Engineering an antibody against pig PIP-1

The target was the protein PIP-1 from the pig, Sus scrofa.

Its sequence was: LECFQCQRVSASGVCESGKSFCQTQGSQQCFLRKVYEGDTVSYGHQGCSSLCVPMKFFRPNVTVDFRCCHDSPFCNKF

The starting antibody Fv was: VH: QVQLQQSGPRLVRPSQTLSLTCAISGDSITNIYSAWSWIRQSPSRGLEWLGRTFFGSRVINEYAVSVKSRITVNPDTSRNQFTLQLNSVTPEDTALYYCARAKILFASLYLDYWGQGTLVTVSS VL: QSALTQPASVSGSPGQSITISCTGTSSDIGGGYAVTWYQQHPDKAPKVLLYYNNQRASGVSSRFSGSKSGNTASLTISGLQAEDQADYHCSSLTNNDLEVFGGGTKLTVL

Here is the predicted structure of the unmutated complex.
């Protein structure tokens, strides 16, 4: 399964650094991690990982949302 | 408190299989937020990750490229432990072997609890 | 074969600040994969200092801080103390879920 790979995705959805693709291997899925400041997305991270435990973290003024998908190519679209 | 207790022989002959066991207390080997790793350390190679086992949607085993043809890491849920088997050892496999718990965080991990270490010598 | 590059040694005097670098590639640090720093005193197992680039593990002094830019992560120790004399290792995951370590840095406090 082909996934987006991006070190840093801007708030507008543009990959600012590390734009590429990764092909899932074995137990990997596509992942998307979003970081919010308040209610507003600030940046994200896309890639491939087998460490797909859905997680949300809440801190004062910061929320981190992590999820994986494997249903279609590029399902980790920002 | 998580503790990892290692056991296994300290001397192994070339061409034989190196076998080590890591017993876990204070956590479950099936904890979905944890993975269970083997690492070795030598003066020439520094720290070298060998492999891990963990429970995602199913049991997942992942191995370092340098050893993947010779290594097996198996969980034993009934005894809450995991094993390392490294086949066809040579003197270059002489090292201090550690087991460790990896805590999973956002497609990353860190090794927050380590076993006591087992110095394994491969010699005739 | 370390996949991450660290200086072999660093030294400093008590009270000074020092920085240890850890450089990887676009497949690990440069791909957005988080860096972990470990401290290892002689004859002991490594102990996590920082995880996820800059998060201090429980009980770790605020004198330890981390940063990351591009392919390079840095560990900074301010107010250097004698007990900081140890080996320091960085690690990351690759986009193939492989764990990679740096070669280690021996810190000497003079």
């Amino acid at each position: 399964l082909e996934c987006f790979q991006c070190q840093r995705v801007s708030a507008s959805g543009v990959c600012e650094s590390g734009k590429s693709f990764c092909q899932t291997q074995g137990s990997q899925q596509c992942f998307l991690r979003k970081v919010y400041e308040g209610d507003t997305v600030s940046y994200g991270h896309q890639g491939c990982s087998s460490l797909c435990v859905p997680m949300k973290f809440f801190r004062p003024n910061v929320t981190v949302d992590f999820r994986c998908c494997h249903d279609s190519p590029f399902c980790n679209k920002f | 408190q998580v503790q990892l207790q290692q056991s296994g022989p300290r001397l192994v002959r070339p061409s034989q299989t190196l076998s080590l066991t890591c017993a876990i207390s204070g956590d479950s080997i099936t904890n979905i937020y944890s993975a269970w790793s083997w690492i070795r350390q030598s003066p020439s190679r520094g720290l070298e990750w060998l492999g891990r086992t963990f429970f995602g949607s199913r049991v997942i085993n992942e191995y370092a490229v340098s050893v993947k043809s010779r290594i097996t890491v198996n969980p034993d849920t009934s005894r809450n432990q995991f094993t390392l088997q490294l086949n066809s050892v040579t003197p270059e496999d002489t090292a201090l072997y550690y087991c460790a718990r990896a805590k999973i965080l956002f497609a990353s991990l860190y090794l927050d609890y380590w076993g006591q270490g087992t110095l394994v010598t491969v010699s005739s | 074969q370390s996949a991450l590059t660290q200086p072999a040694s660093v030294s400093g005097s008590p009270g000074q600040s020092i920085t240890i670098s850890c450089t990887g590639t676009s497949s690990d640090i440069g791909g957005g994969y988080a860096v972990t720093w470990y401290q290892q005193h002689p004859d002991k197992a490594p102990k996590v200092l920082l995880y996820y680039n800059n998060q201090r593990a429980s009980g770790v002094s605020s004198r330890f801080s981390g940063s990351k830019s591009g392919n390079t992560a840095s560990l900074t120790i301010s107010g250097l103390q004698a007990e900081d004399q140890a080996d320091y290792h960085c690690s990351s995951l690759t986009n193939n879920d492989l764990e990679v370590f740096g070669g280690g840095t021996k810190l000497t406090v003079l």

The site comprised a strand surface bearing Phe31, Arg33, Met55, Phe57, Val64 and Phe66, a loop from Ser50 to Pro54, and polar residues including Gln7, Ser27, Gln28 and Arg59. Target residues appear without a prefix, while H: and L: mark the antibody's heavy and light chains, each numbered sequentially. All structures were computed, so every binding effect is a prediction rather than a measurement.

The starting antibody served as the first working design. In step 1, the variant combining H:alanine 107 to glycine, L:glycine 32 to tyrosine and L:asparagine 95 to tyrosine was predicted to preserve affinity. H:Gly107 gave up packing against Phe31 and Phe66, and L:Tyr95 lost hydrogen bonds to Gln5 and Gln28. However, L:Tyr32 bonded to Gln5 and lay against Phe31, His45 and Gly47. Gains and losses may have cancelled, and the edits were dropped.

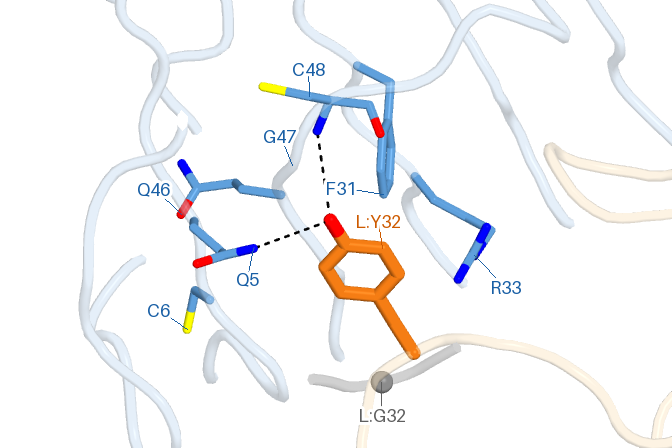
L:glycine 32 to tyrosine near Gln5, Phe31 and Gly47, with the old side chain gray, the new one orange and target residues blue. Throughout, dashed lines are the polar contacts of just the one model drawn; the text follows the consensus of the predictions, so the two can differ.

With H:tyrosine 33 to phenylalanine, H:alanine 107 to leucine and L:tyrosine 33 to asparagine in step 2, predicted binding was far worse. Both heavy-chain positions kept their partners, while L:Asn33 left Phe31. Nearby, H:Ile104 lost Leu51 and H:Phe106 lost Arg33, suggesting that leucine was too bulky for alanine's place and disturbed its loop. The working design stood.

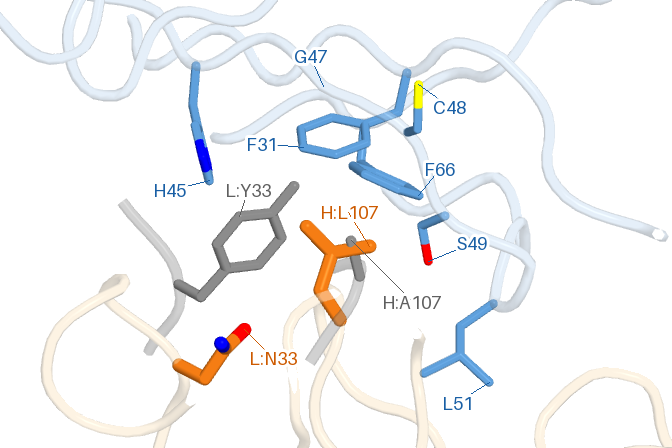
H:alanine 107 to leucine and L:tyrosine 33 to asparagine, with Phe31, Leu51 and Phe66.

In step 3, the form carrying H:phenylalanine 54 to leucine, H:phenylalanine 106 to glycine and H:serine 108 to leucine was expected to bind worse than the working design and was discarded. The H:Phe106 ring had touched Arg33, Met55, Phe57, Val64 and Phe66, a largely hydrophobic patch that glycine had no side chain to cover. H:Leu54 also surrendered packing against Ser50 and Leu51, so either loss could have contributed.

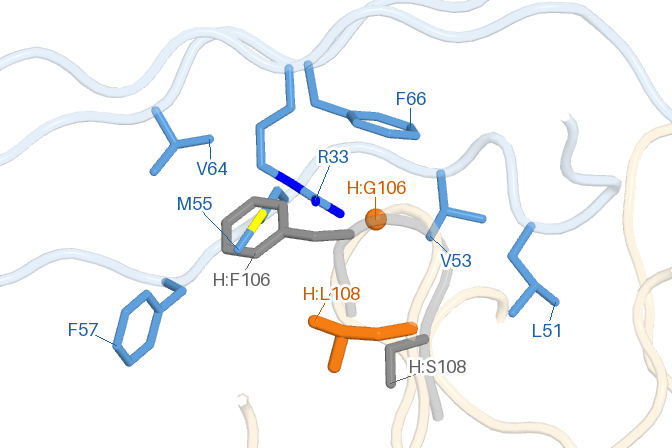
H:phenylalanine 106 to glycine and H:serine 108 to leucine, with Arg33, Met55, Phe57 and Phe66.

Step 4 combined L:glycine 31 to threonine, L:glycine 32 to threonine and L:asparagine 95 to methionine, a variant modelled as affinity-preserving. A backbone hydrogen bond to His45 gave way to one from L:Thr32 to Gln7. L:Met95 lost the bond to Gln5 but retained that to Gln28, which used its backbone. These edits were not kept.

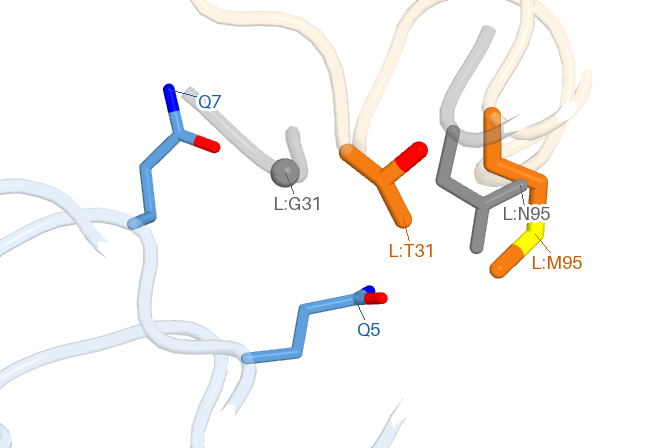
L:asparagine 95 to methionine and L:glycine 31 to threonine, with Gln5 and Gln7.

Under H:phenylalanine 54 to histidine, L:tyrosine 33 to asparagine and L:glutamine 55 to glutamate in step 5, computed binding was slightly better. L:Glu55 formed a salt bridge with Arg59 where glutamine had made no lasting contact. Elsewhere, L:Gly30 bonded to Gln7 and L:Leu93 met Leu51. Together these gains may have outweighed looser packing at H:His54 and the Phe31 contact lost by L:Asn33. All three edits entered the working design.

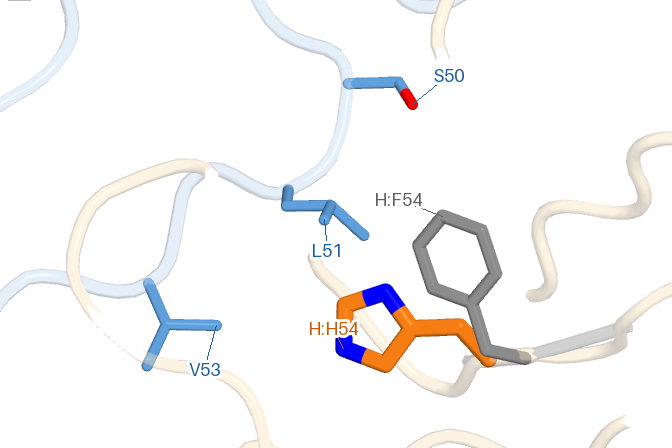
H:phenylalanine 54 to histidine, with Ser50, Leu51 and Val53.

In step 6, the form with H:histidine 54 to phenylalanine and L:leucine 98 to tyrosine was predicted to bind on a par with the working design. Phenylalanine restored packing against Ser50 and Leu51, but L:Gly30 lost its bond to Gln7, and L:Tyr98 did not engage the target. The more hydrophobic ring apparently offered little net advantage, and neither edit was retained.

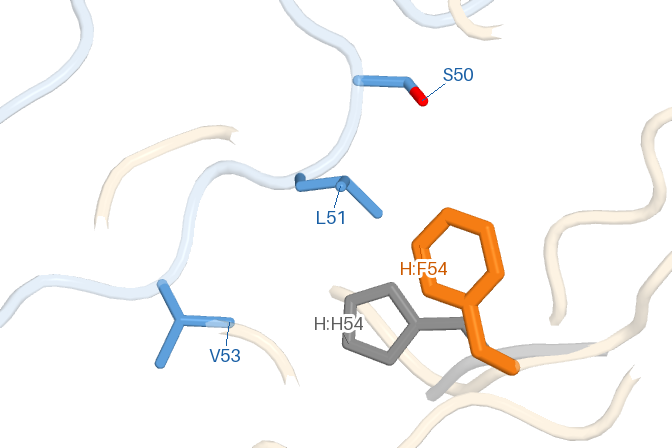
H:histidine 54 to phenylalanine, with Ser50, Leu51 and Val53.

The step 7 variant, with H:histidine 54 to tyrosine, H:glycine 56 to glutamine and H:leucine 105 to isoleucine, was predicted to enhance affinity. Where histidine had only grazed the target loop, H:Tyr54 rested against Leu51 and hydrogen-bonded to both the side chain and backbone of Ser50. H:Gln56 added a bond to that backbone, while H:Ile105, like leucine, merely brushed Met55. A ring bearing a hydroxyl plausibly suited these adjacent nonpolar and polar residues. All three edits were carried forward.

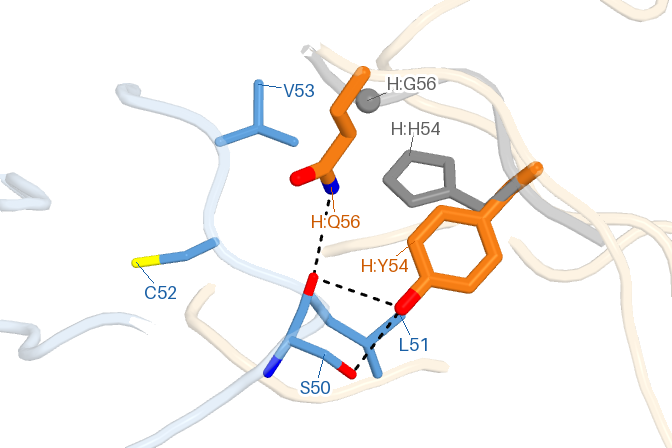
H:histidine 54 to tyrosine and H:glycine 56 to glutamine, with Ser50 through Val53.

With H:isoleucine 60 to threonine, H:alanine 107 to valine and L:aspartate 97 to asparagine in step 8, modelled binding was far worse, and the edits were rejected. L:Asp97 had hydrogen-bonded to Gln28, Ser49 and Ser50, whereas the neutral amide bonded only to Ser50. H:Thr60 traded packing for a hydrogen bond at Ser27. H:Val107 still met Phe31 and Phe66, but its branched side chain may have crowded them, compounding the polar losses.

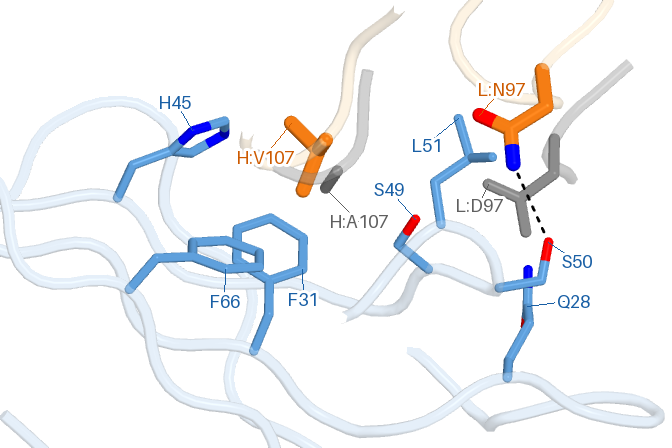
L:aspartate 97 to asparagine and H:alanine 107 to valine, with Gln28, Phe31, Ser50 and Phe66.

In step 9, the form bearing H:tyrosine 54 to leucine, H:arginine 58 to glycine and L:asparagine 54 to aspartate was expected to bind worse than the working design. Leucine could not reproduce tyrosine's hydrogen bonds to Ser50, and glycine lost arginine's bond to Ser27. The light-chain position made no stable contact either way, so the heavy-chain losses seemed the likelier cause. Nothing was kept.

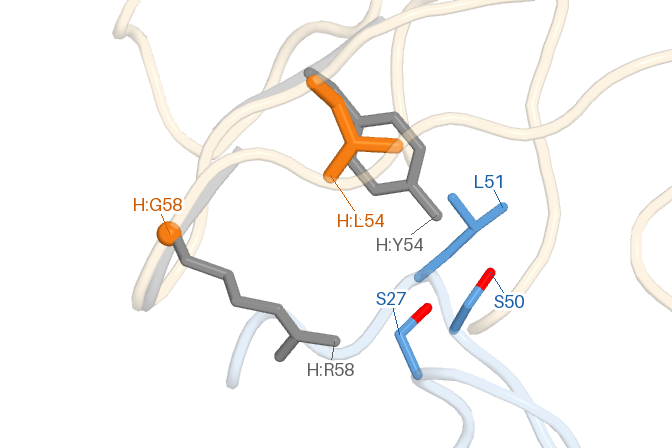
H:tyrosine 54 to leucine and H:arginine 58 to glycine, with Ser27, Ser50 and Leu51.

Step 10 joined H:serine 34 to tyrosine, H:tyrosine 54 to leucine and L:glycine 31 to glutamate, a variant predicted to lower affinity greatly. L:Glu31 gained bonds to Gln7 and Ser17, and H:Tyr34 found no partner. H:Leu54 again forfeited the Ser50 bonds, while H:Ile32 lost Val53 and H:Tyr33 lost Met55. The new contacts apparently could not offset a loosened hold around the target loop, and the variant was set aside.

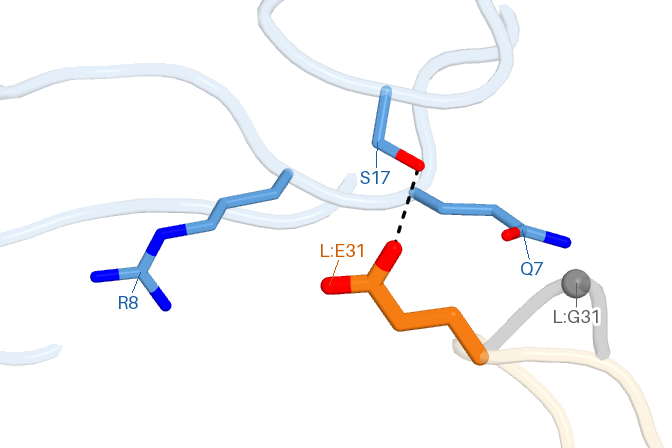
L:glycine 31 to glutamate near Gln7, Arg8 and Ser17, with the old binder overlaid on the new pose.

Under H:valine 59 to tryptophan and H:lysine 103 to arginine in step 11, predicted binding was essentially unaffected. Neither position engaged the target before or after, which probably explained the tolerance. The working design was unchanged.

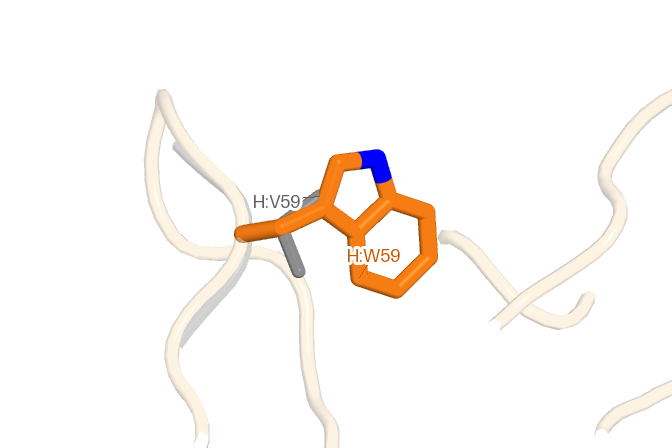
H:valine 59 to tryptophan, with no target residue near enough to draw.

In step 12, the form with L:glycine 31 to tyrosine, L:tyrosine 52 to glutamine and L:asparagine 96 to glutamine was computed to bind worse than the working design and was dropped. L:Tyr31 gained contacts with Gln5, Gly18 and His45, and L:Gln96 remained marginal. L:Tyr52 had both lain against Arg33 and hydrogen-bonded to it, and glutamine did neither. That loss, with thinner bonding at Ser49 and Ser50, may have outweighed the gains.

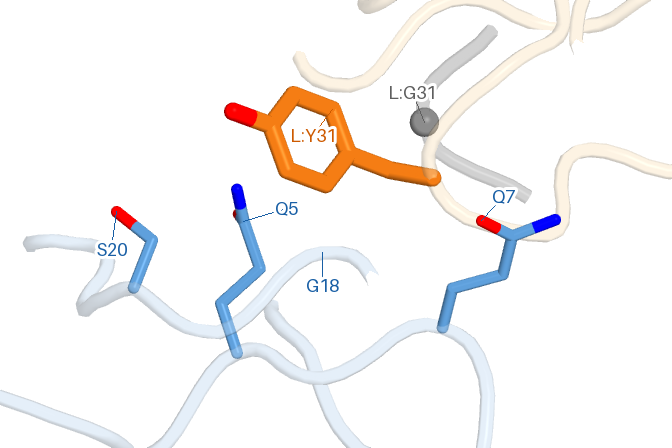
L:glycine 31 to tyrosine, with Gln5, Gln7, Gly18 and Ser20.

The step 13 variant, with H:serine 108 to isoleucine, H:leucine 109 to methionine and L:tyrosine 52 to serine, was modelled as strongly affinity-lowering. L:Ser52 no longer held Arg33. The heavy-chain positions met Leu51 much as before, although L:Leu93 lost it and H:Tyr54 lost its bond to the Ser50 backbone. The contacts did not fully explain so large a decline, and the edits were discarded.

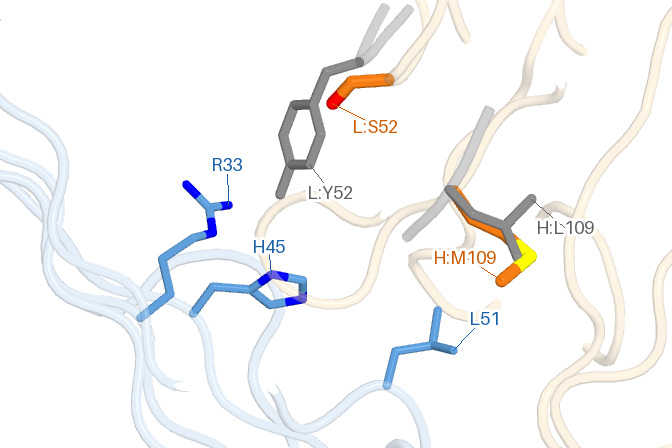
H:leucine 109 to methionine and L:tyrosine 52 to serine, with Arg33, His45 and Leu51.

With H:valine 59 to tryptophan and L:glutamate 55 to glutamine in step 14, expected binding was about the same. H:Trp59 again found no partner, and the salt bridge to Arg59 became a hydrogen bond, suggesting that a neutral polar side chain sufficed there. Neither edit was adopted.

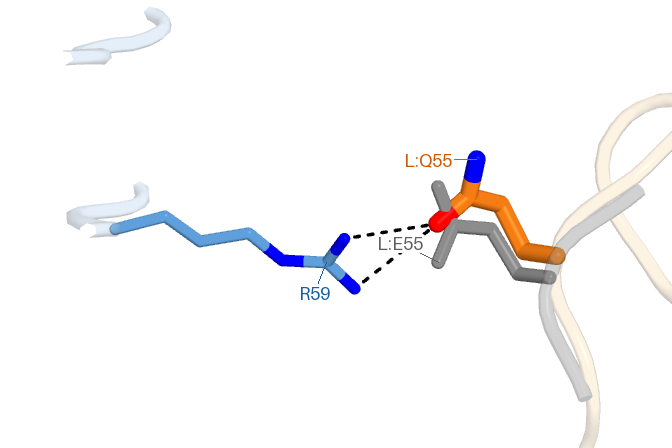
L:glutamate 55 to glutamine, with Arg59.

In step 15, the form carrying H:isoleucine 32 to arginine and L:leucine 93 to isoleucine was predicted to bind better than the working design. Like their predecessors, H:Arg32 lay against Val53 and L:Ile93 against Leu51. A hydrogen bond appeared between the backbones of H:Ala107 and Leu51, while L:Tyr52 lost its bond to Arg33 but kept its packing. A subtle reseating may have helped, though neither edit could be credited alone. Both were kept.

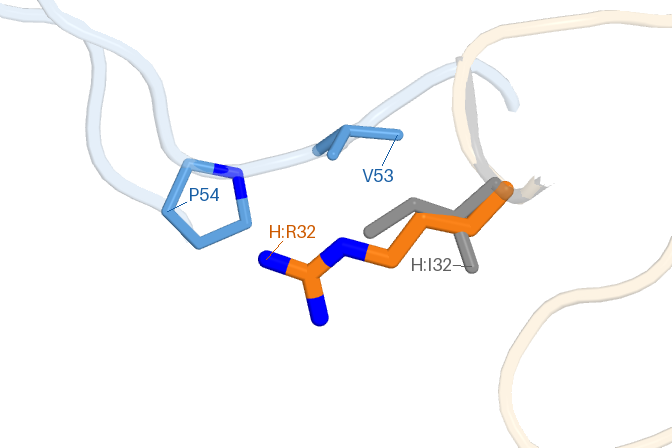
H:isoleucine 32 to arginine, with Val53 and Pro54.

The best design thus combined the edits of steps 5, 7 and 15. It had a confidently modelled interface and was predicted to bind far better than the starting antibody.

Its sequence was: VH: QVQLQQSGPRLVRPSQTLSLTCAISGDSITNRYSAWSWIRQSPSRGLEWLGRTYFQSRVINEYAVSVKSRITVNPDTSRNQFTLQLNSVTPEDTALYYCARAKIIFASLYLDYWGQGTLVTVSS VL: QSALTQPASVSGSPGQSITISCTGTSSDIGGGNAVTWYQQHPDKAPKVLLYYNNERASGVSSRFSGSKSGNTASLTISGLQAEDQADYHCSSITNNDLEVFGGGTKLTVL

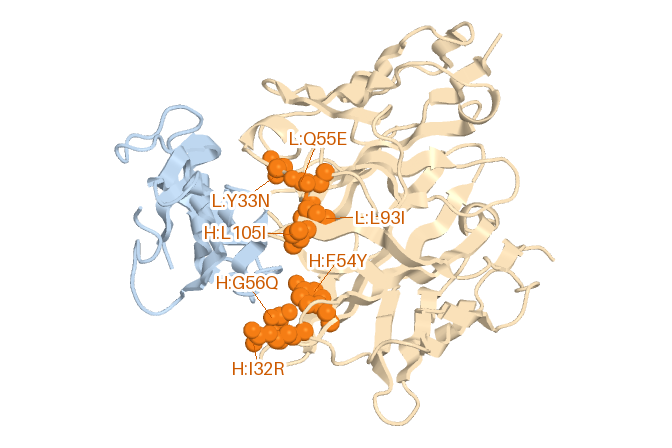
The final complex, with the target pale blue, the binder pale orange and side chains that differ from the start as orange spheres.

Taken together, the predictions favored a binder that surrounded Ser50 with hydrogen bonds and covered the neighboring hydrophobic surface, although grouped edits left each position's role an inference. At Ser50 they favored the hydroxyl-bearing ring of H:Tyr54 and the carboxylates of H:Glu62 and L:Asp97. Aliphatic H:Ile104, H:Leu109 and L:Ile93 enclosed Leu51, while H:Arg32 and H:Tyr33 covered Val53. On the strands, they favored aromatic H:Phe106 over the hydrophobic patch, small H:Ala107 against Phe31 and Phe66, the L:Tyr52 ring beside Arg33, and either glutamate or glutamine at L:55 facing Arg59. They argued against enlarging H:Ala107, placing leucine at H:54, removing the rings of H:Phe106 or L:Tyr52, and neutralizing L:Asp97.